# Mutating a minibinder against a phosphotransferase IIA component

The target is the putative lactose-specific phosphotransferase enzyme IIA component from Amygdalobacter.

Target sequence: MDDLELIFCQIIAQAGTAKSNYIEAMRCAREADFAKAESLINEANPAFMKAHEAHRELLVKEADGEKIPFSLLLMHAEDQLNSAEIFKTISEETLATMCTLLAKK

Starting binder: GSKKLVESLYKEAKKYADEFEEYFDKLGDLLYKKIPLEEFEEFIRILMDELKKIPPISPEAIFLKETILKALENISERAKERAQ

The two are predicted to dock like this:
């Protein structure tokens, strides 16, 4: 597996881990298990950051003059990272708001 | 092949879009009874505003984002109708 494919696979794997933990956190929050939900967010965020850093490696390579060829694996990696950003935003905002609103009651 | 990869990506995006749609539908029904309409609508607005800040790069991400935004709009409208 060449260096670019390794980076693509790292993005996909880490984004997938993040997404799984984010959505499970949302399920726990709806059941009012906020401690578990927060624990799952804390597991998801490092995986998201690793996916993001692997993506930055592609930006560095391009800045150094390397052409990053299009491939379906690259497209999948970009989609997974973009999707993981959506999961992160929705899960973190939902948990924070539910904790605030339900703690008032 | 490439056709199978694209079909797999679409299936995954649709699976999560359906899951988020159901999630927010159920959450809306739960919260409508527990918090004032004004606070419920503020929650929805905050979620939509934060989601809109994420530029979608891929067609599947565009589909997911649009589905979630529409789901949030629908539960907001339903809550307003129930309050009338």
């Amino acid at each position: 597996m060449d260096d670019l494919e390794l980076i693509f696979c790292q993005i996909i794997a880490q984004a997938g881990t993040a997404k799984s933990n984010y959505i499970e956190a949302m399920r726990c929050a709806r059941e009012a298990d906020f401690a578990k939900a927060e624990s799952l967010i804390n597991e998801a965020n490092p995986a998201f950051m690793k996916a993001h850093e692997a993506h930055r490696e592609l930006l560095v390579k391009e800045a150094d003059g390397e052409k990053i060829p299009f491939s379906l694996l690259l497209m999948h990696a970009e989609d997974q990272l973009n999707s993981a950003e959506i999961f992160k935003t929705i899960s973190e905002e939902t948990l924070a708001t539910m904790c605030t609103l339900l703690a008032k009651k | 092949g490439s056709k199978k990869l694209v079909e797999s990506l679409y299936k995954e995006a649709k699976k999560y879009a359906d899951e988020f749609e159901e999630y927010f539908d159920k959450l809306g029904d739960l919260l409508y009874k527990k918090i004032p309409l004004e606070e419920f609508e503020e929650f929805i607005r905050i979620l939509m505003d934060e989601l809109k800040k994420i530029p979608p790069i891929s067609p599947e991400a565009i589909f997911l984002k649009e589905t979630i935004l529409k789901a949030l709009e629908n539960i907001s409208e339903r809550a307003k109708e129930r309050a009338q």

All structures and binding outcomes here are computed predictions, with no experiment behind them.

## Trial 1: L47N

Q: Does L47N loosen the binder's hold on the target?

A: Yes, the predicted hold is far weaker, so the starting design remains the reference, the best so far. In binder helix 2, L47 rests against target I90 and E93. The variant cannot be placed reliably, perhaps because polar asparagine suits the greasy I90 poorly.

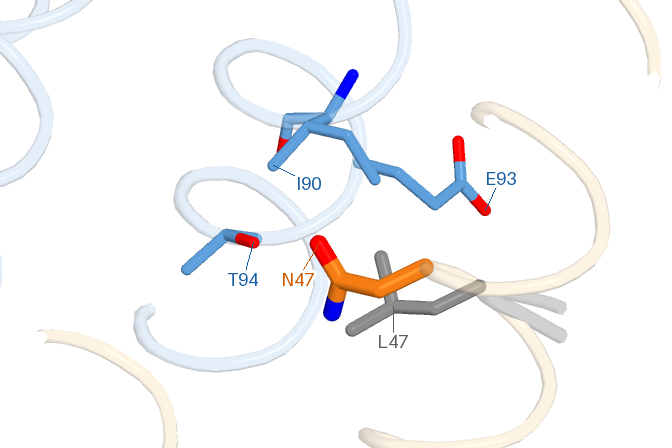
L47N overlaid on the reference pose near target I90, E93 and T94, with the old side chain gray, the new orange and target residues blue. Throughout, dashed lines are the polar contacts of just the one model drawn; a bond that most other predictions lack is treated as absent in the text.

## Trial 2: L51A

Q: I plan to introduce L51A. What happens to binding?

A: Predicted binding decreases. Leucine in helix 2 covers target I86 and I90, while alanine only grazes target T89, probably leaving that hydrophobic patch underfilled.

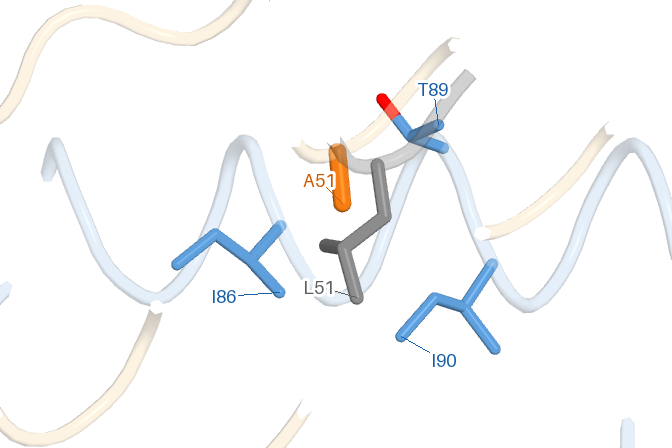
L51A beside target I86, T89 and I90.

## Trial 3: E12S, E19R, L31D

Q: Should I expect E12S, E19R and L31D to boost binding?

A: No, expect a steep decline. In helix 1, E12 and E19 form salt bridges with target K19 and R27, and L31 brushes target L102. Removing those charge pairs may hurt, but the variant has no dependable pose and the mutations cannot be separated.

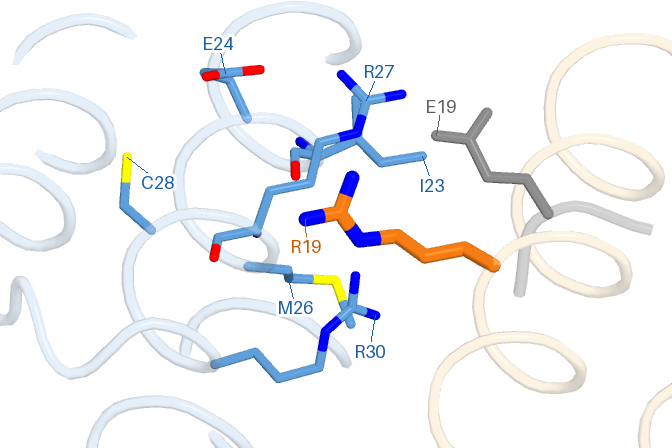
E19R overlaid on the reference pose near target I23, R27 and R30.

## Trial 4: L9A, Y16L, I68E

Q: Can I order L9A, Y16L and I68E without losing binding?

A: No, predicted binding drops. In helix 1, A9 scarcely reaches target H76, and L16 keeps target K19 and F87 but loses I23. In helix 3, E68 brings a charge near hydrophobic target I86, F87 and I90. Any of these could contribute.

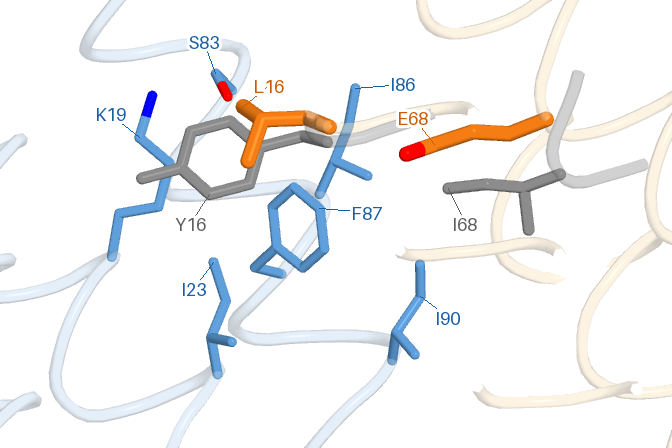
Y16L and I68E near target K19, I23, I86, F87 and I90.

## Trial 5: L27W

Q: The L27W variant and the reference bind about equally. True or false?

A: False; the variant is predicted to bind far worse. Leucine in helix 1 meets target M98, and tryptophan also reaches target T94 and T97. Binder F43 loses its contact with T94, suggesting that the ring crowds an occupied space.

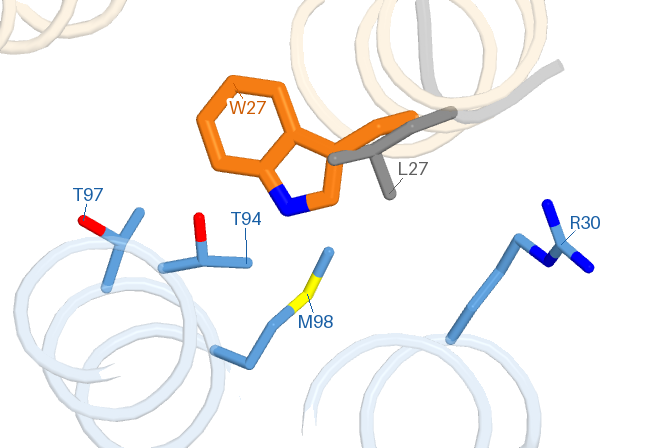
L27W among target R30, T94, T97 and M98.

## Trial 6: K34L

Q: May I ask whether K34L reduces the binder's hold?

A: No, the modelled hold becomes firmer, and this variant becomes the reference. At the end of helix 1, lysine skims target L102 and K105, whereas L34 makes a backbone hydrogen bond to K105. Removing a positive charge near that target lysine may help.

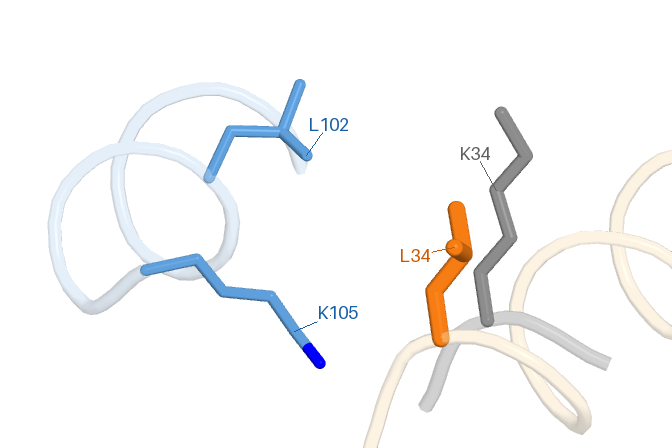
K34L beside target L102 and K105.

## Trial 7: L5E, E12M, Y16H

Q: What happens to binding if I introduce L5E, E12M and Y16H?

A: Predicted binding falls sharply. Along helix 1, position 5 trades packing against target L72, M75 and H76 for a faint touch on L72. M12 loses the salt bridge to target K19 and the hydrogen bond to Q80. H16 keeps target F87 but swaps I23 for K19. This trial alone cannot apportion the loss.

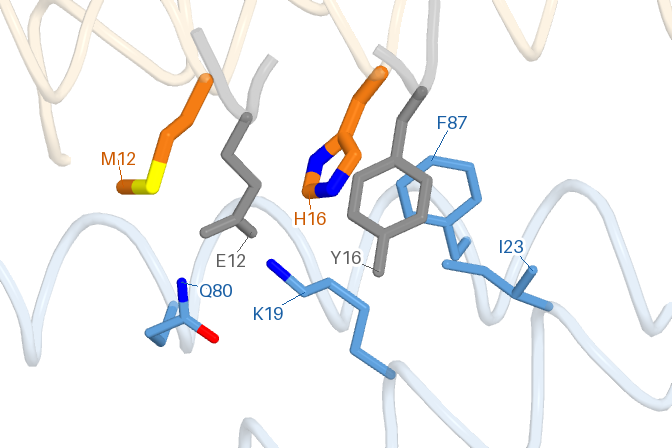
Y16H and E12M near target K19, I23, Q80 and F87.

## Trial 8: E12M

Q: Should I expect E12M alone to boost binding?

A: No, expect a large decline. The variant finds no convincing pose. Methionine cannot reproduce glutamate's bonds to target K19 and Q80, so these appear important.

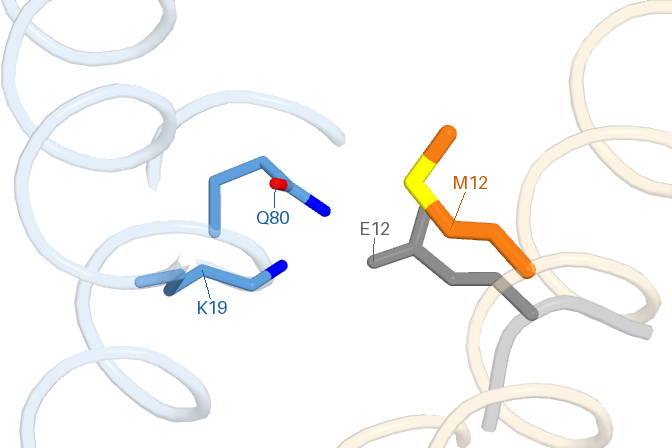
E12M beside target K19 and Q80.

## Trial 9: Y16H, E50A, E60S

Q: Can I order Y16H, E50A and E60S without worrying about binding?

A: Yes, binding is predicted to improve, and all three join K34L in the reference. E50A removes a negative charge in helix 2 near target E93. E60S, in helix 3, replaces another beside target D79 with a hydrogen bond. H16 retains target F87 but releases I23. Reduced repulsion is a plausible cause, though no mutation is tested alone.

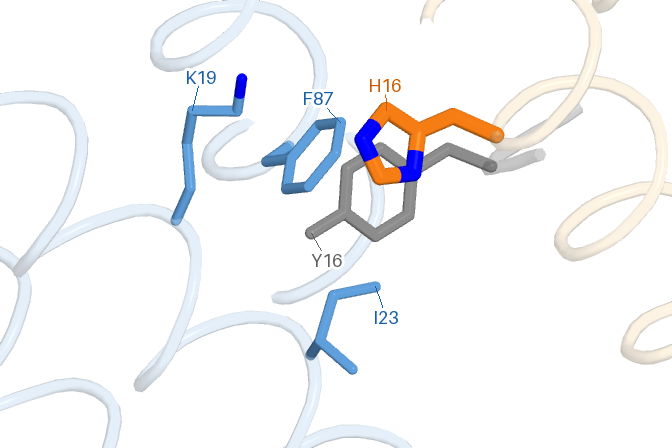
Y16H near target K19, I23 and F87.

## Trial 10: Y23F

Q: The Y23F variant binds about as well as the reference. True or false?

A: False; its computed binding is worse. In helix 1, either ring lies against target M26, R30 and T94, but only tyrosine hydrogen-bonds to the M26 backbone. The missing hydroxyl probably explains the loss.

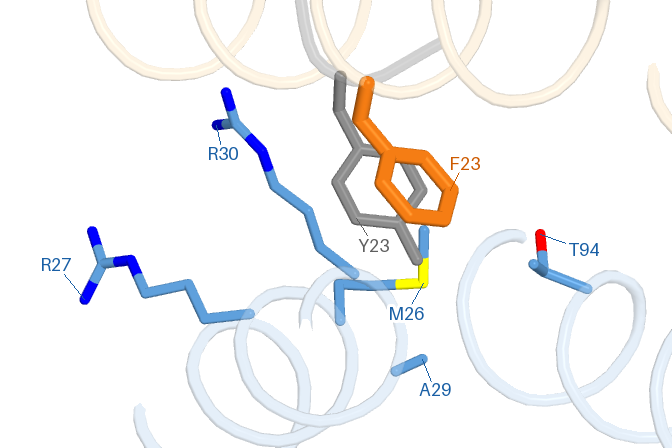
Y23F among target M26, R30 and T94.

## Trial 11: S8L

Q: Does S8L weaken the hold on the target?

A: No, the predicted hold is about the same, and the mutation is not kept. Neither side chain at this helix 1 position makes lasting contact with the target.

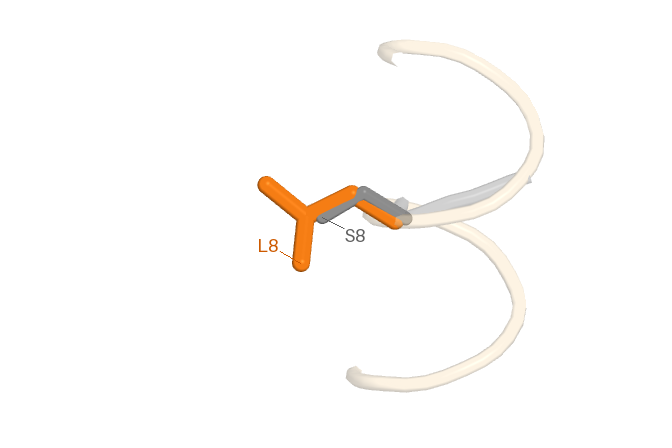
S8L, with no target residue near enough to draw.

## Trial 12: P56F

Q: I'm planning P56F. What happens to binding?

A: Predicted binding decreases greatly. Both residues only brush target N82, so their direct contacts do not explain it. Proline may shape the loop whose P55 and I57 make backbone hydrogen bonds to N82.

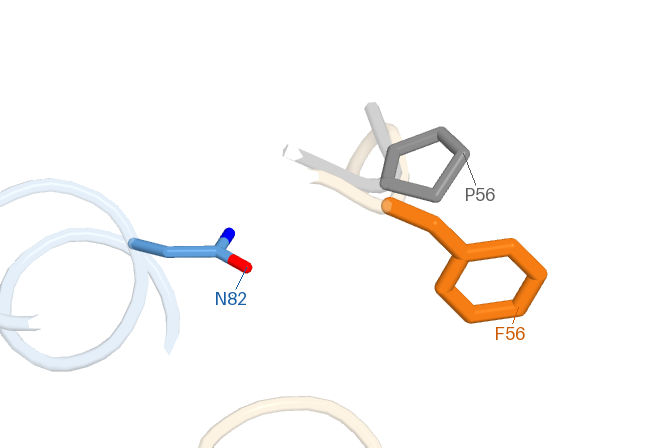
P56F beside target N82.

## Trial 13: L30E

Q: Is L30E likely to boost binding?

A: No, expect essentially no change, so the reference stands. A glancing contact from helix 1 to target R30 becomes a salt bridge, whose benefit may be offset by the cost of shedding water.

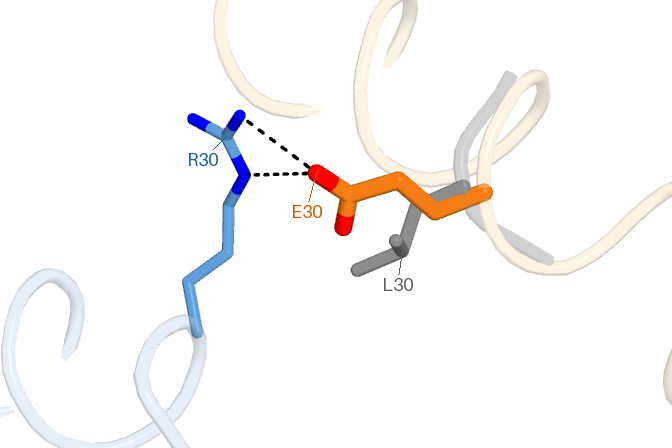
L30E beside target R30.

## Trial 14: L9Y

Q: Can I order L9Y without risking binding?

A: No, binding is expected to drop. In the current reference, L9 leans on target D79. Tyrosine instead meets target M75 and H76, hydrogen-bonding to the latter. Binder A61 loses its bond to D79, but that also happens in neutral trials, so the cause is unclear.

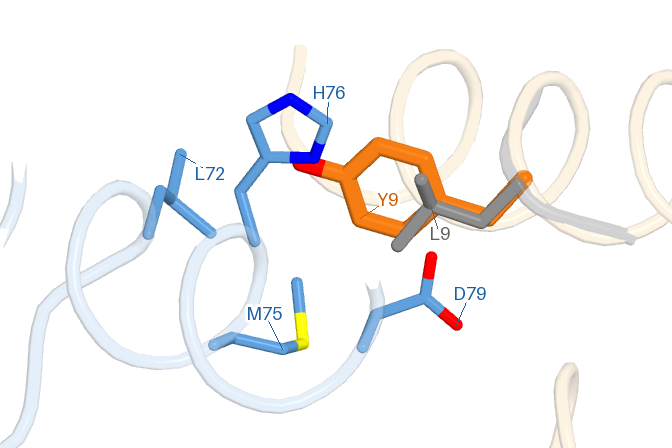
L9Y near target L72, M75, H76 and D79.

## Trial 15: E12M

Q: On the current reference, E12M leaves binding about equal. True or false?

A: False; predicted binding is worse. Methionine makes no stable target contact, again pointing to the value of the salt bridge with target K19.

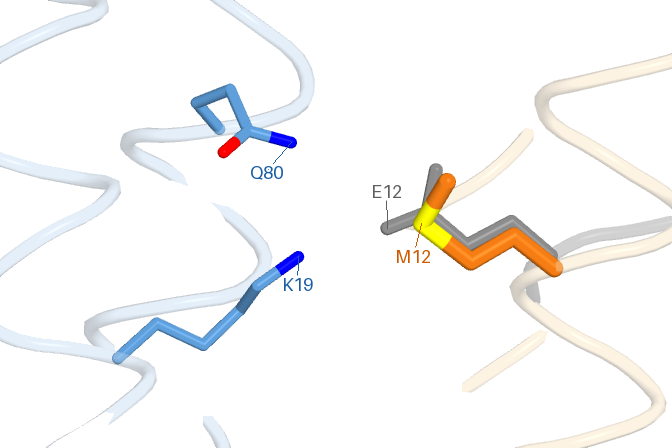
E12M near target K19 and Q80.

## Trial 16: S8L, L30E, P56F

Q: Do S8L, L30E and P56F together reduce the hold?

A: Yes, the modelled hold is greatly reduced. L8 remains unengaged, E30 only grazes target R30, and F56 loses proline's light touch on target N82. P56F is the likeliest cause, since only it hurts when tried alone.

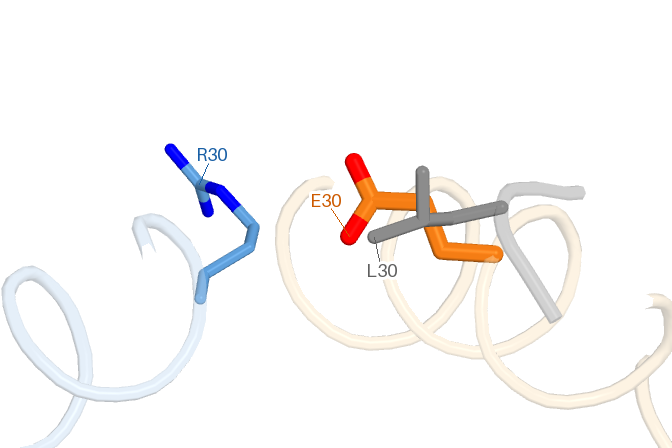
L30E near target R30.

## Trial 17: I35V, P56F, A61G

Q: Suppose I introduce I35V, P56F and A61G. What happens to binding?

A: Predicted binding decreases. Loop residue V35 keeps target L101, and F56 now settles against target N82 and I86. In helix 3, G61 loses alanine's backbone bond to target D79 and its packing against N82. Losing proline and adding glycine may loosen this region, though their shares are unknown.

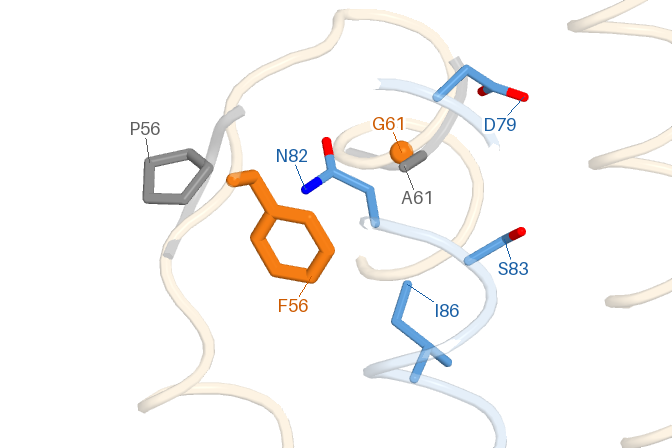
A61G and P56F near target D79, N82, S83 and I86.

## What this target wants from a binder

The best design comes from trial 9 and carries K34L, Y16H, E50A and E60S. It has a confidently modelled interface and is predicted to bind far better than the start.

Final binder: GSKKLVESLYKEAKKHADEFEEYFDKLGDLLYKLIPLEEFEEFIRILMDALKKIPPISPSAIFLKETILKALENISERAKERAQ

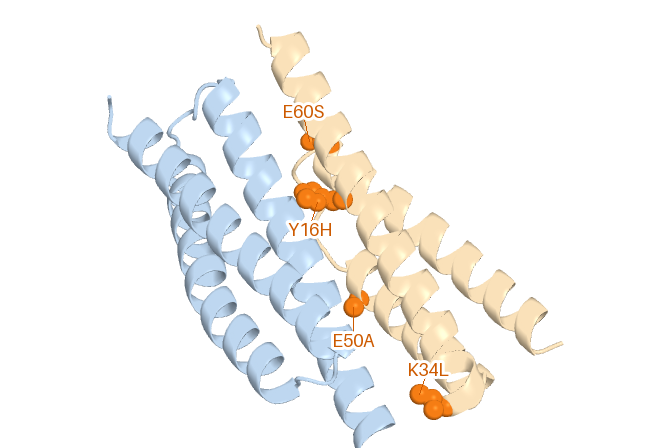
The final complex, with the target pale blue, the binder pale orange and the mutated side chains as orange spheres.

The predictions favor fitted hydrophobic side chains at binder positions 27, 47 and 51, where leucines cover target M98 and I90. Binder F20, F24 and F43 extend this surface, though none is mutated here. They also favor two polar anchors: E12 paired with target K19, and the Y23 hydroxyl bonded to the target M26 backbone. Proline is preferred at 56, in the loop beside target N82.

Near like charges, the predictions favor neutral residues: leucine at 34 by target K105 and, as part of a combined change, alanine at 50 and serine at 60 by target E93 and D79. They argue against a polar residue at 47, a small one at 51, and bulky rings at 9, 27 or 56, even where a ring adds contacts.